Notes on a designed minibinder and a tail fiber assembly protein

The target is a tail fiber assembly protein from Pseudomonadota, possibly only one domain of it.

Target sequence: MFALWVEEDGRFAFAEQDNGGVSIDDDVYRELFAGQERGLQIVKGADGLPTLGEQSHPPEHIRLELLLRQKAAKVETATSRIVPLQDAVDLGIASAAETAALTEWKRYRVELNGLDVTTEPVEWPEEPGQ

Starting binder sequence: SSEEKEYEKFLLEEAEEVIKKYPKLDEEEIVNYLFNYLSPTFIGVVGYTSEELFEKLEEAVSKVLKRLEEEAQ

Predicted structure:
């Protein structure tokens, strides 16, 4: 098994074929894999070899991308709830419950759109109807 | 949920990127690379367990490999 440090990703790439990395025993590879399943992280040791360590901080660009996807998904959900409620109100056939739900979903969507996901912690507004 | 669907979509996209970037890696090696790359975010921020992340990655990698094999015909 070969372990190549990928500087760009700050991680090892493992392969059975020579990838330009360091040779490691297959038993070492299996121990590293088993450690990841237990919640440890494969890190670069002082000797440049892969070893198990505690979880590192998340890469900021990955964290931000996932949070932006979360926000977009929540806005899309709110929009899909708002559209038929707004139609019912516009046609004058909405119930009192539907009119109240429309207001709650609109408030939720406004809060989502104003949310800055670069803060820690991100304070997600509570979804209506929970 | 729409959030869960978005996370699954992200894992499929990342799996495809890694498969194409490292075409000599087998399925297990791809899953290991992705787990190591994504676990700080998915476990540390999103709140997955290690088991959940592994299972989702195995599913995503399998789906992408099957699709890419079919496209290569």
């Amino acid at each position: 098994m070969f372990a190549l440090w990928v500087e760009e990703d700050g991680r090892f790439a493992f392969a059975e074929q020579d990838n330009g990395g360091v040779s490691i025993d297959d038993d070492v590879y299996r121990e590293l894999f088993a450690g990841q399943e237990r919640g440890l992280q494969i890190v670069k040791g002082a000797d440049g070899l892969p070893t198990l360590g505690e979880q590192s901080h998340p890469p900021e660009h990955i964290r931000l991308e996932l949070l932006l996807r979360q926000k977009a998904a929540k806005v899309e959900t709110a929009t899909s709830r708002i559209v038929p409620l707004q139609d019912a109100v516009d046609l004058g056939i909405a119930s009192a419950a539907e009119t109240a739900a429309l207001t709650e979903w609109k408030r939720y969507r406004v809060e989502l759109n104003g949310l800055d996901v670069t803060t820690e912690p991100v304070e997600w507004p509570e979804e209506p109807g929970q | 949920s729409s959030e869960e669907k978005e996370y699954e979509k992200f894992l499929l996209e990342e799996a495809e990127e890694v498969i194409k970037k490292y075409p000599k890696l087998d399925e297990e090696e791809i899953v290991n690379y992705l787990f190591n790359y994504l676990s700080p975010t998915f476990i540390g921020v999103v709140g997955y367990t290690s088991e959940e992340l592994f299972e989702k990655l195995e599913e995503a990698v399998s789906k992408v490999l099957k699709r890419l094999e079919e496209e290569a015909q």

Everything below, structures and outcomes alike, comes from computer prediction; no binding has been measured.

Trial 1 makes two substitutions in the binder's second helix, N36Q and S39H. In the starting design, which is the first reference, Asn36 lies against target Arg11, and its backbone hydrogen-bonds to target Arg11 and Gln41. Ser39 makes only slight contact with target Gln41 and Gln55. Relative to the reference, N36Q with S39H is predicted to bind better, and the pair is carried forward. The side chain of Gln36 now hydrogen-bonds to the backbone of target Phe12, while His39 rests on target Gln36. A likely reason is reach: both new side chains are longer and still polar, which suits a polar stretch of the target. The two changes are not separated here.

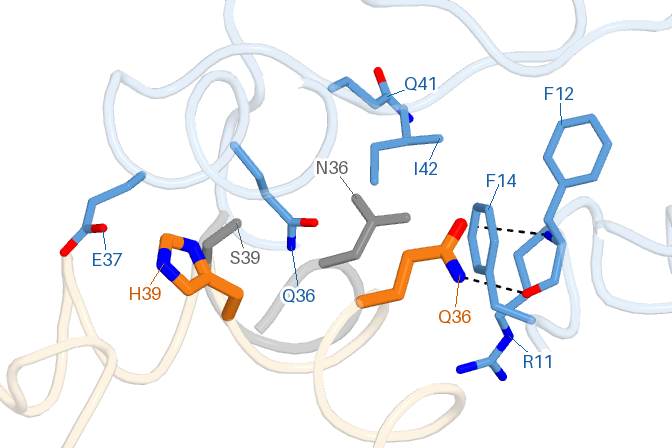
N36Q and S39H in the binder, near target residues Arg11, Phe12 and Gln36; the old side chains are gray, the new ones orange and the target's residues blue. Here and below, any dashes link polar atoms that lie close in one sampled model; the text follows the consensus of the predictions, so the two can differ.

Trial 2 makes the substitutions F10W, in the first helix, and Y37E, in the second. Phe10 sits against target Ile62, Glu65, Leu66 and Arg69. Tyr37 touches target Arg11 and Ile62 and hydrogen-bonds to target His61. Put simply, F10W with Y37E is predicted to make this binder stick to the target much more tightly, and the pair joins the reference. Trp10 covers the same four target residues as Phe10 did, and Glu37 forms a salt bridge with target Arg11. The larger aromatic surface and the new pairing of opposite charges may both help, but the trial cannot say how much each contributes.

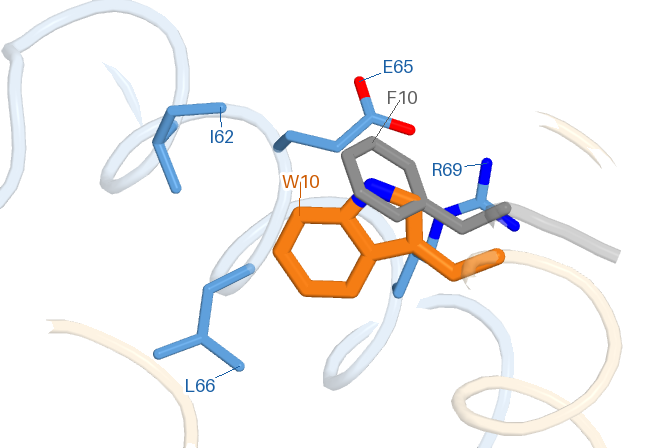
F10W in the binder, with target residues Ile62, Glu65, Leu66 and Arg69.

Trial 3 makes the substitutions Q36E and P40W, both in the second helix. Gln36 touches target Arg11, its side chain hydrogen-bonds to the backbone of target Phe12, and its own backbone bonds to target Gln41. Pro40 sits against target Pro58. The predicted consequence of Q36E with P40W for complex formation is a large loss, so the reference stands. Glu36 stays near target Arg11 but no longer has the side-chain bond to Phe12, and no salt bridge with Arg11 appears in its place. Trp40 still meets target Pro58. The lost hydrogen bond may be part of the cost, though the bulk of Trp40 could matter too.

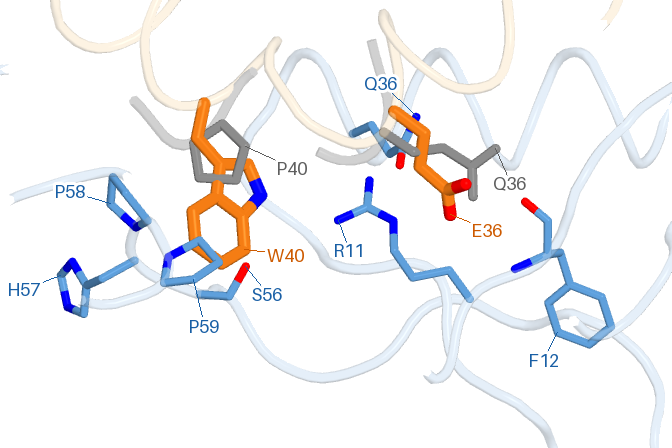
Q36E and P40W in the binder, near target residues Arg11, Phe12, Gln36 and Pro58.

Trial 4 makes three substitutions: S2P and W10F in the first helix, and L68V in the third. Ser2 touches target Ala73 and Glu76 and hydrogen-bonds to target Thr77. Trp10 covers target Ile62, Glu65, Leu66 and Arg69. Leu68 has no steady contact with the target. Relative to the reference, S2P, W10F and L68V together are predicted to bind worse, and none is kept. Pro2 retains only target Ala73, Phe10 meets the same four residues as Trp10, and Val68 remains away from the target. The missing hydrogen bond to Thr77 and the smaller ring at position 10 are both plausible costs.

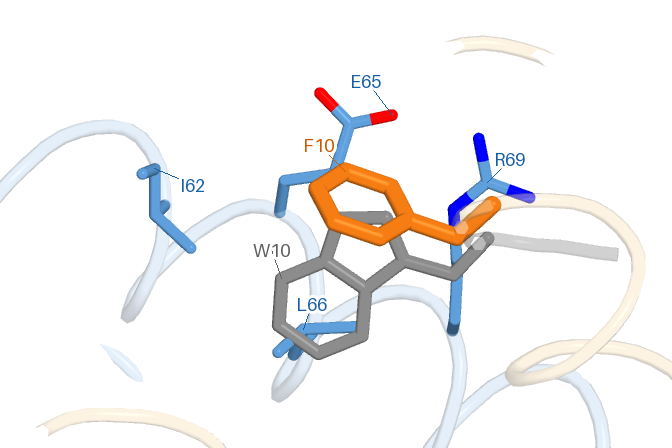
W10F in the binder, with target residues Ile62, Glu65, Leu66 and Arg69.

Trial 5 makes the substitutions E29R and L34A in the second helix. Glu29 rests on target Ala15, and Leu34 only grazes target Arg11. Put simply, E29R with L34A is predicted to make this binder stick to the target less tightly, and the reference is unchanged. Yet Arg29 forms a salt bridge with target Glu16 and touches target Met1 and Phe14, while Ala34 grazes Arg11 much as leucine did. Elsewhere, binder Tyr33 loses its contact with target Val6. These contacts do not really explain the result: a salt bridge gained is no guarantee of better predicted binding.

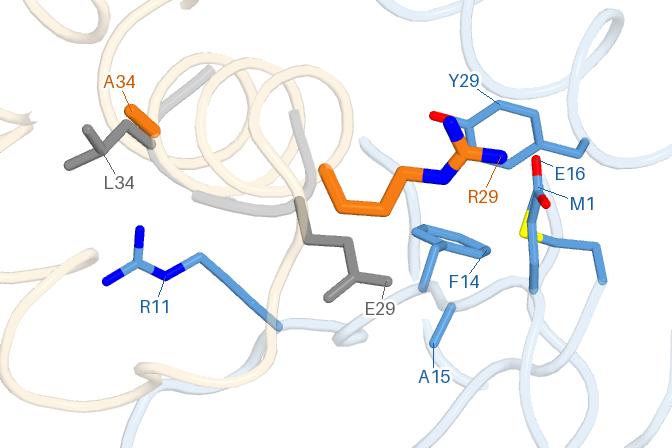
E29R and L34A in the binder, near target residues Met1, Arg11, Phe14, Ala15 and Glu16.

Trial 6 makes the substitutions E3L and K5R in the first helix. Glu3 has slight contact with target Gln70 and Ala73, and Lys5 has none that lasts. The predicted consequence of E3L with K5R for complex formation is no clear difference, so the reference stays. Leu3 now lies against target Arg69 and Ala73, while Arg5 still finds no steady partner. Nearby, binder Ser2 loses its contacts with target Ala73 and Glu76, whereas binder Val45 gains some with target Arg63 and Leu67. Gains and losses may simply offset each other.

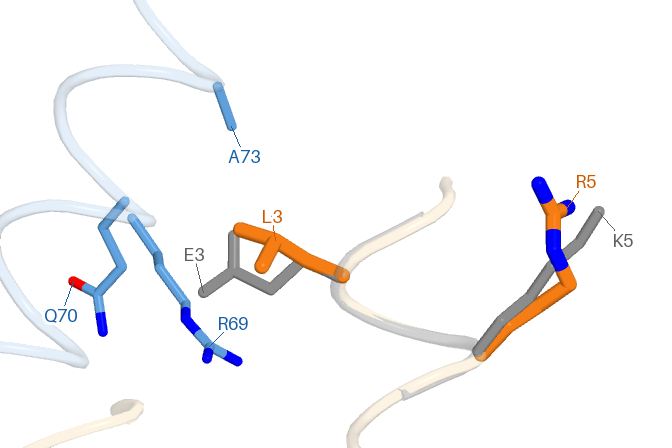
E3L and K5R, with the old binder laid onto the new pose, near target residues Arg69, Gln70 and Ala73.

Trial 7 makes the substitutions F35Y, P40L and G44E, all in the second helix. Phe35 rests on target Gln36, Pro40 on target Pro58, and Gly44 has no steady contact with the target. Relative to the reference, F35Y, P40L and G44E together are predicted to bind about the same, and they are not carried forward. Tyr35 touches target Phe33 as well as Gln36, Leu40 reaches target Gly39, His57 and Pro58, and Glu44 lies only at the fringe of the interface. Tyr35 is still aromatic and Leu40 still nonpolar, which may be why little changes.

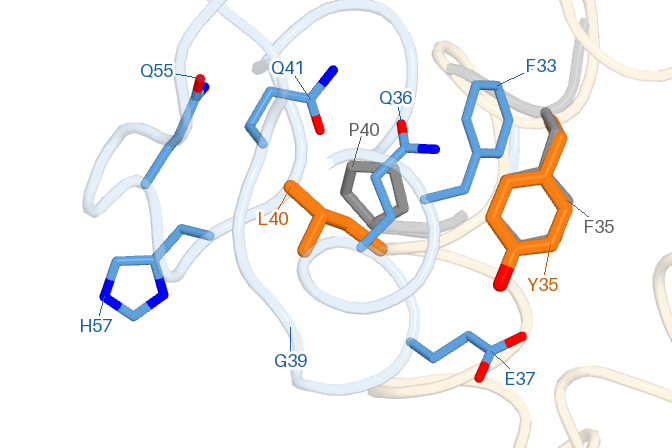
P40L and F35Y in the binder, near target residues Phe33, Gln36, Gly39 and His57.

Trial 8 makes the substitutions E6Q, in the first helix, and P40L, in the second. Glu6 forms a salt bridge with target Arg69 and touches target Ala73; Pro40 again meets target Pro58. Put simply, E6Q with P40L is predicted to make this binder stick to the target about as tightly as before, and the reference stays. Gln6 keeps both neighbors but not the salt bridge, and Leu40 touches target Gln41 and Pro58. One reading is that this salt bridge adds little, perhaps because binder Glu13 also pairs with Arg69.

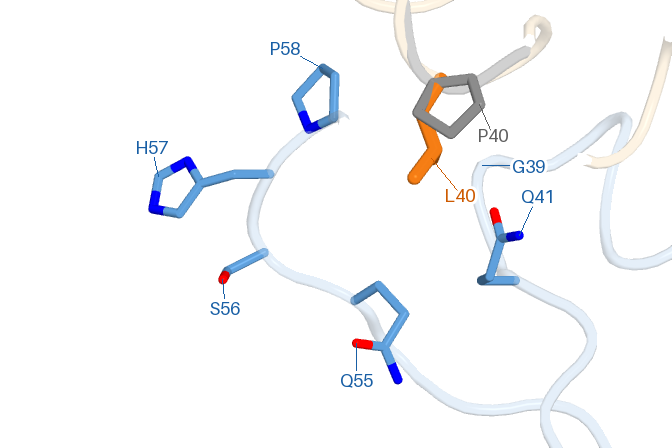
P40L in the binder, near target residues Gln41, His57 and Pro58.

Trial 9 makes the substitutions E29A and V45I in the second helix. Glu29 rests on target Ala15, and Val45 on target Pro58 and Leu66. The predicted consequence of E29A with V45I for complex formation is no clear difference, and the reference is kept. Ala29 has only a slight touch on target Phe14, while Ile45 meets the same two residues as valine did. Swapping one nonpolar side chain for a slightly larger one seems tolerated at 45, and the charge at 29 does not appear essential.

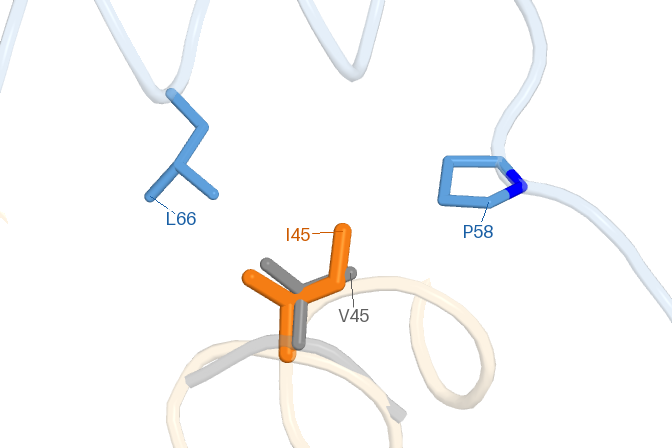
V45I in the binder, with target residues Pro58 and Leu66.

Trial 10 makes the substitutions L34F and E37M in the second helix. Leu34 only grazes target Arg11, whereas Glu37 touches Arg11 and forms a salt bridge with it. Relative to the reference, L34F with E37M is predicted to bind far worse, and neither is kept. The prediction settles on no reliable arrangement of the complex, so there are no new contacts to read. Methionine carries no charge and cannot replace the salt bridge, which is a reasonable suspect, but the larger Phe34 may contribute as well.

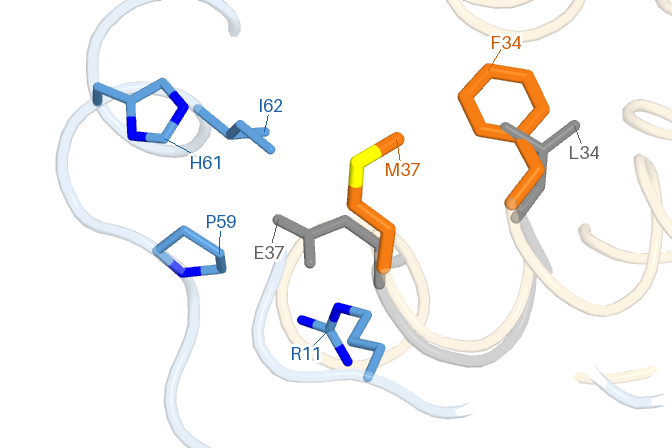
E37M and L34F in the binder, near target residues Arg11, His61 and Ile62.

Trial 11 makes three substitutions: W10F in the first helix, and Q36N and H39A in the second. Trp10 covers target Ile62, Glu65, Leu66 and Arg69. The side chain of Gln36 bonds to the backbone of target Phe12, and that of His39 to the backbone of target Leu40. Put simply, W10F, Q36N and H39A together are predicted to make this binder stick to the target much less tightly, and the reference stands. Again no trustworthy placement emerges. All three new side chains are smaller, and alanine cannot make the hydrogen bond of His39; which change matters most is unknown.

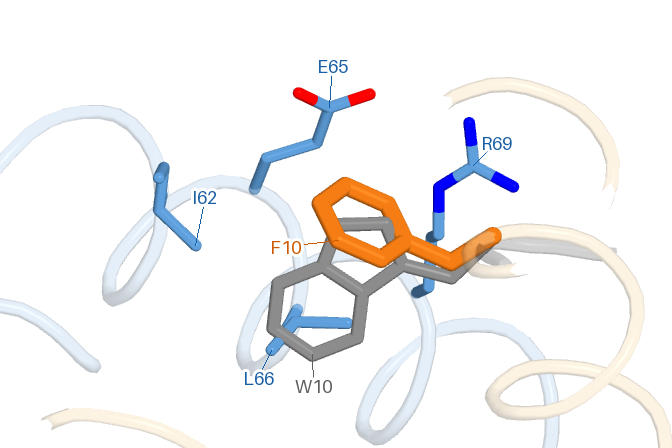
W10F in the binder, with target residues Ile62, Glu65, Leu66 and Arg69.

Trial 12 makes the substitutions E29P and N32F in the second helix. Glu29 rests on target Ala15. Asn32 hydrogen-bonds to target Tyr29 and lies against target Phe33. The predicted consequence of E29P with N32F for complex formation is a loss, so neither is carried forward. Pro29 just brushes target Phe14, and Phe32 touches both Tyr29 and Phe33 without the hydrogen bond. Added aromatic surface apparently does not make up for that lost polar contact, although Pro29 may share the blame.

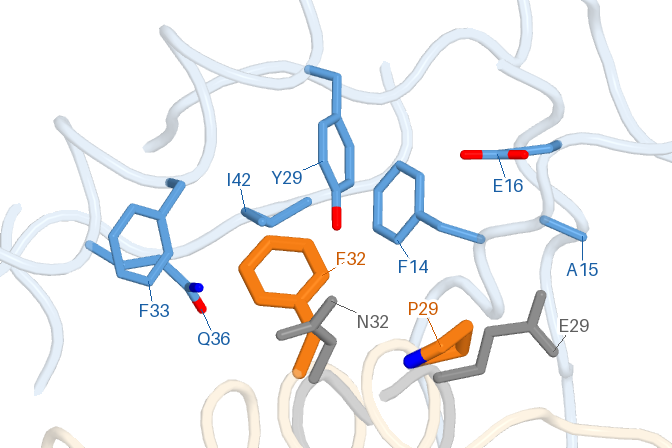
N32F and E29P in the binder, near target residues Phe14, Ala15, Tyr29 and Phe33.

Trial 13 makes the substitutions W10F, in the first helix, and F54N, in the third. Trp10 covers its usual four target residues, and Phe54 rests on target Phe33. Relative to the reference, W10F with F54N is predicted to bind worse, and the reference is unchanged. Phe10 keeps all four neighbors, but Asn54 hardly meets Phe33. A small polar side chain is a poor substitute for an aromatic one beside another aromatic ring, and the smaller ring at 10 may add to the cost.

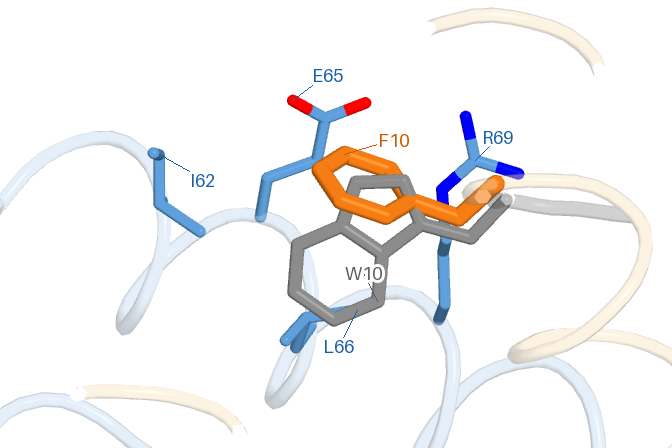
W10F in the binder, with target residues Ile62, Glu65, Leu66 and Arg69.

Trial 14 makes the substitutions Y7S, in the first helix, and E29L, in the second. Tyr7 touches target Leu66 and hydrogen-bonds to target Gln70; Glu29 rests on target Ala15. Put simply, Y7S with E29L is predicted to make this binder stick to the target much less tightly, and neither is kept. No dependable complex is predicted, so the new contacts are unknown. Serine is far smaller than tyrosine and has no aromatic ring, which may well matter, but Leu29 cannot be ruled out.

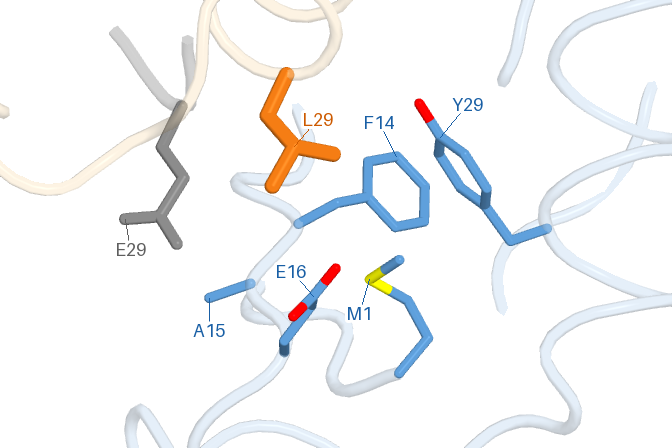
E29L in the binder, near target residues Met1, Phe14, Ala15 and Glu16.

Trial 15 makes three substitutions: K5R in the first helix, L25F in the loop after it, and T41A in the second helix. Lys5 has no steady contact, Leu25 only grazes target Ala13, and Thr41 touches target Pro58, Ile62 and Leu66. The predicted consequence of K5R, L25F and T41A for complex formation is a gain, and all three enter the reference. Arg5 forms a salt bridge with target Glu76, Phe25 lies against Ala13, and Ala41 keeps only Pro58. The new charge pair and the larger side chain at 25 may outweigh what position 41 gives up, but the three are not tested apart.

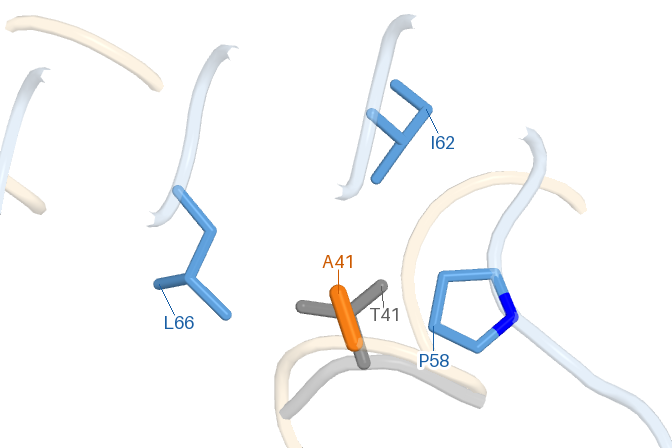
T41A in the binder, near target residues Pro58, Ile62 and Leu66.

Trial 16 makes the substitutions E3K and R5E in the first helix and E37F in the second. Glu3 has slight contact with target Gln70 and Ala73, Arg5 pairs with target Glu76, and Glu37 touches target Arg11 and Ile62 and forms a salt bridge with Arg11. Relative to the reference, E3K, R5E and E37F together are predicted to bind worse, and they are dropped. Lys3 rests on Ala73, Glu5 has no steady contact, and Phe37 keeps only Ile62. Two salt bridges disappear at once, which plausibly accounts for much of the loss.

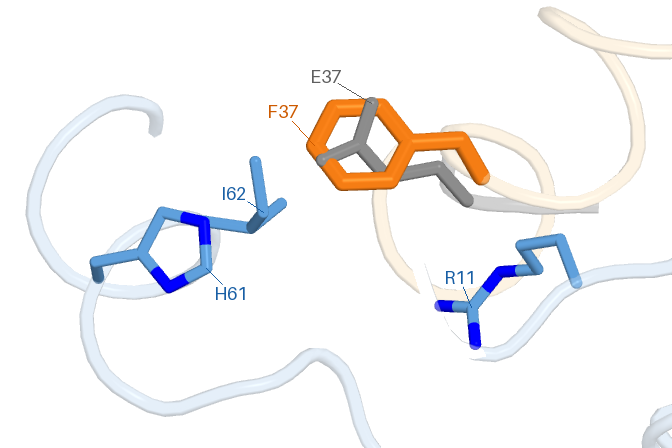
E37F in the binder, near target residues Arg11, His61 and Ile62.

The best design overall is therefore the one from trial 15, which carries F10W, N36Q, Y37E, S39H, K5R, L25F and T41A. It is predicted to bind far better than the starting design.

Best binder sequence: SSEEREYEKWLLEEAEEVIKKYPKFDEEEIVNYLFQELHPAFIGVVGYTSEELFEKLEEAVSKVLKRLEEEAQ

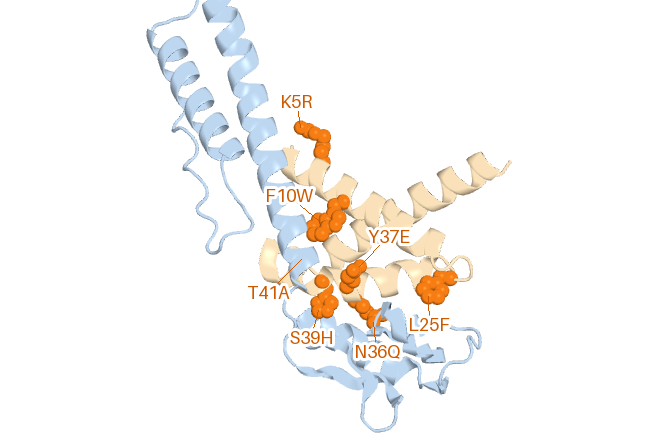
The whole final complex, with the target in pale blue, the binder in pale orange and the side chains that differ from the start as orange spheres.

What does this target want from a binder? The predictions favor a large aromatic side chain at binder position 10, against target Ile62, Glu65, Leu66 and Arg69. Tryptophan arrives with a large gain, and each return to phenylalanine comes with a loss, though always in company with other changes. At position 37 they favor a negative charge to pair with target Arg11: tyrosine, methionine and phenylalanine all appear in weaker designs, again never as the only difference. At position 36 they favor glutamine, long and uncharged, whose side chain reaches the backbone of target Phe12; asparagine and glutamate both appear in weaker designs.

With more doubt, they favor keeping hydrogen-bonding side chains at Ser2, Asn32 and His39, and aromatic ones at Tyr7 and Phe54. Arginine at 5 can pair with target Glu76, but it showed no such contact in trial 6, so its value is uncertain, as are the separate contributions of Phe25 and Ala41.

Other positions look forgiving. Leucine at 40, isoleucine at 45, leucine at 3 and glutamine at 6 all leave the prediction about level. Position 29 accepts alanine, but arginine, proline and leucine there appear only in losing combinations. What to avoid, on this evidence, is trading away the charge at 37, shrinking the aromatic side chains at 7, 10 and 54, or giving up a polar contact for mere bulk, as at 32.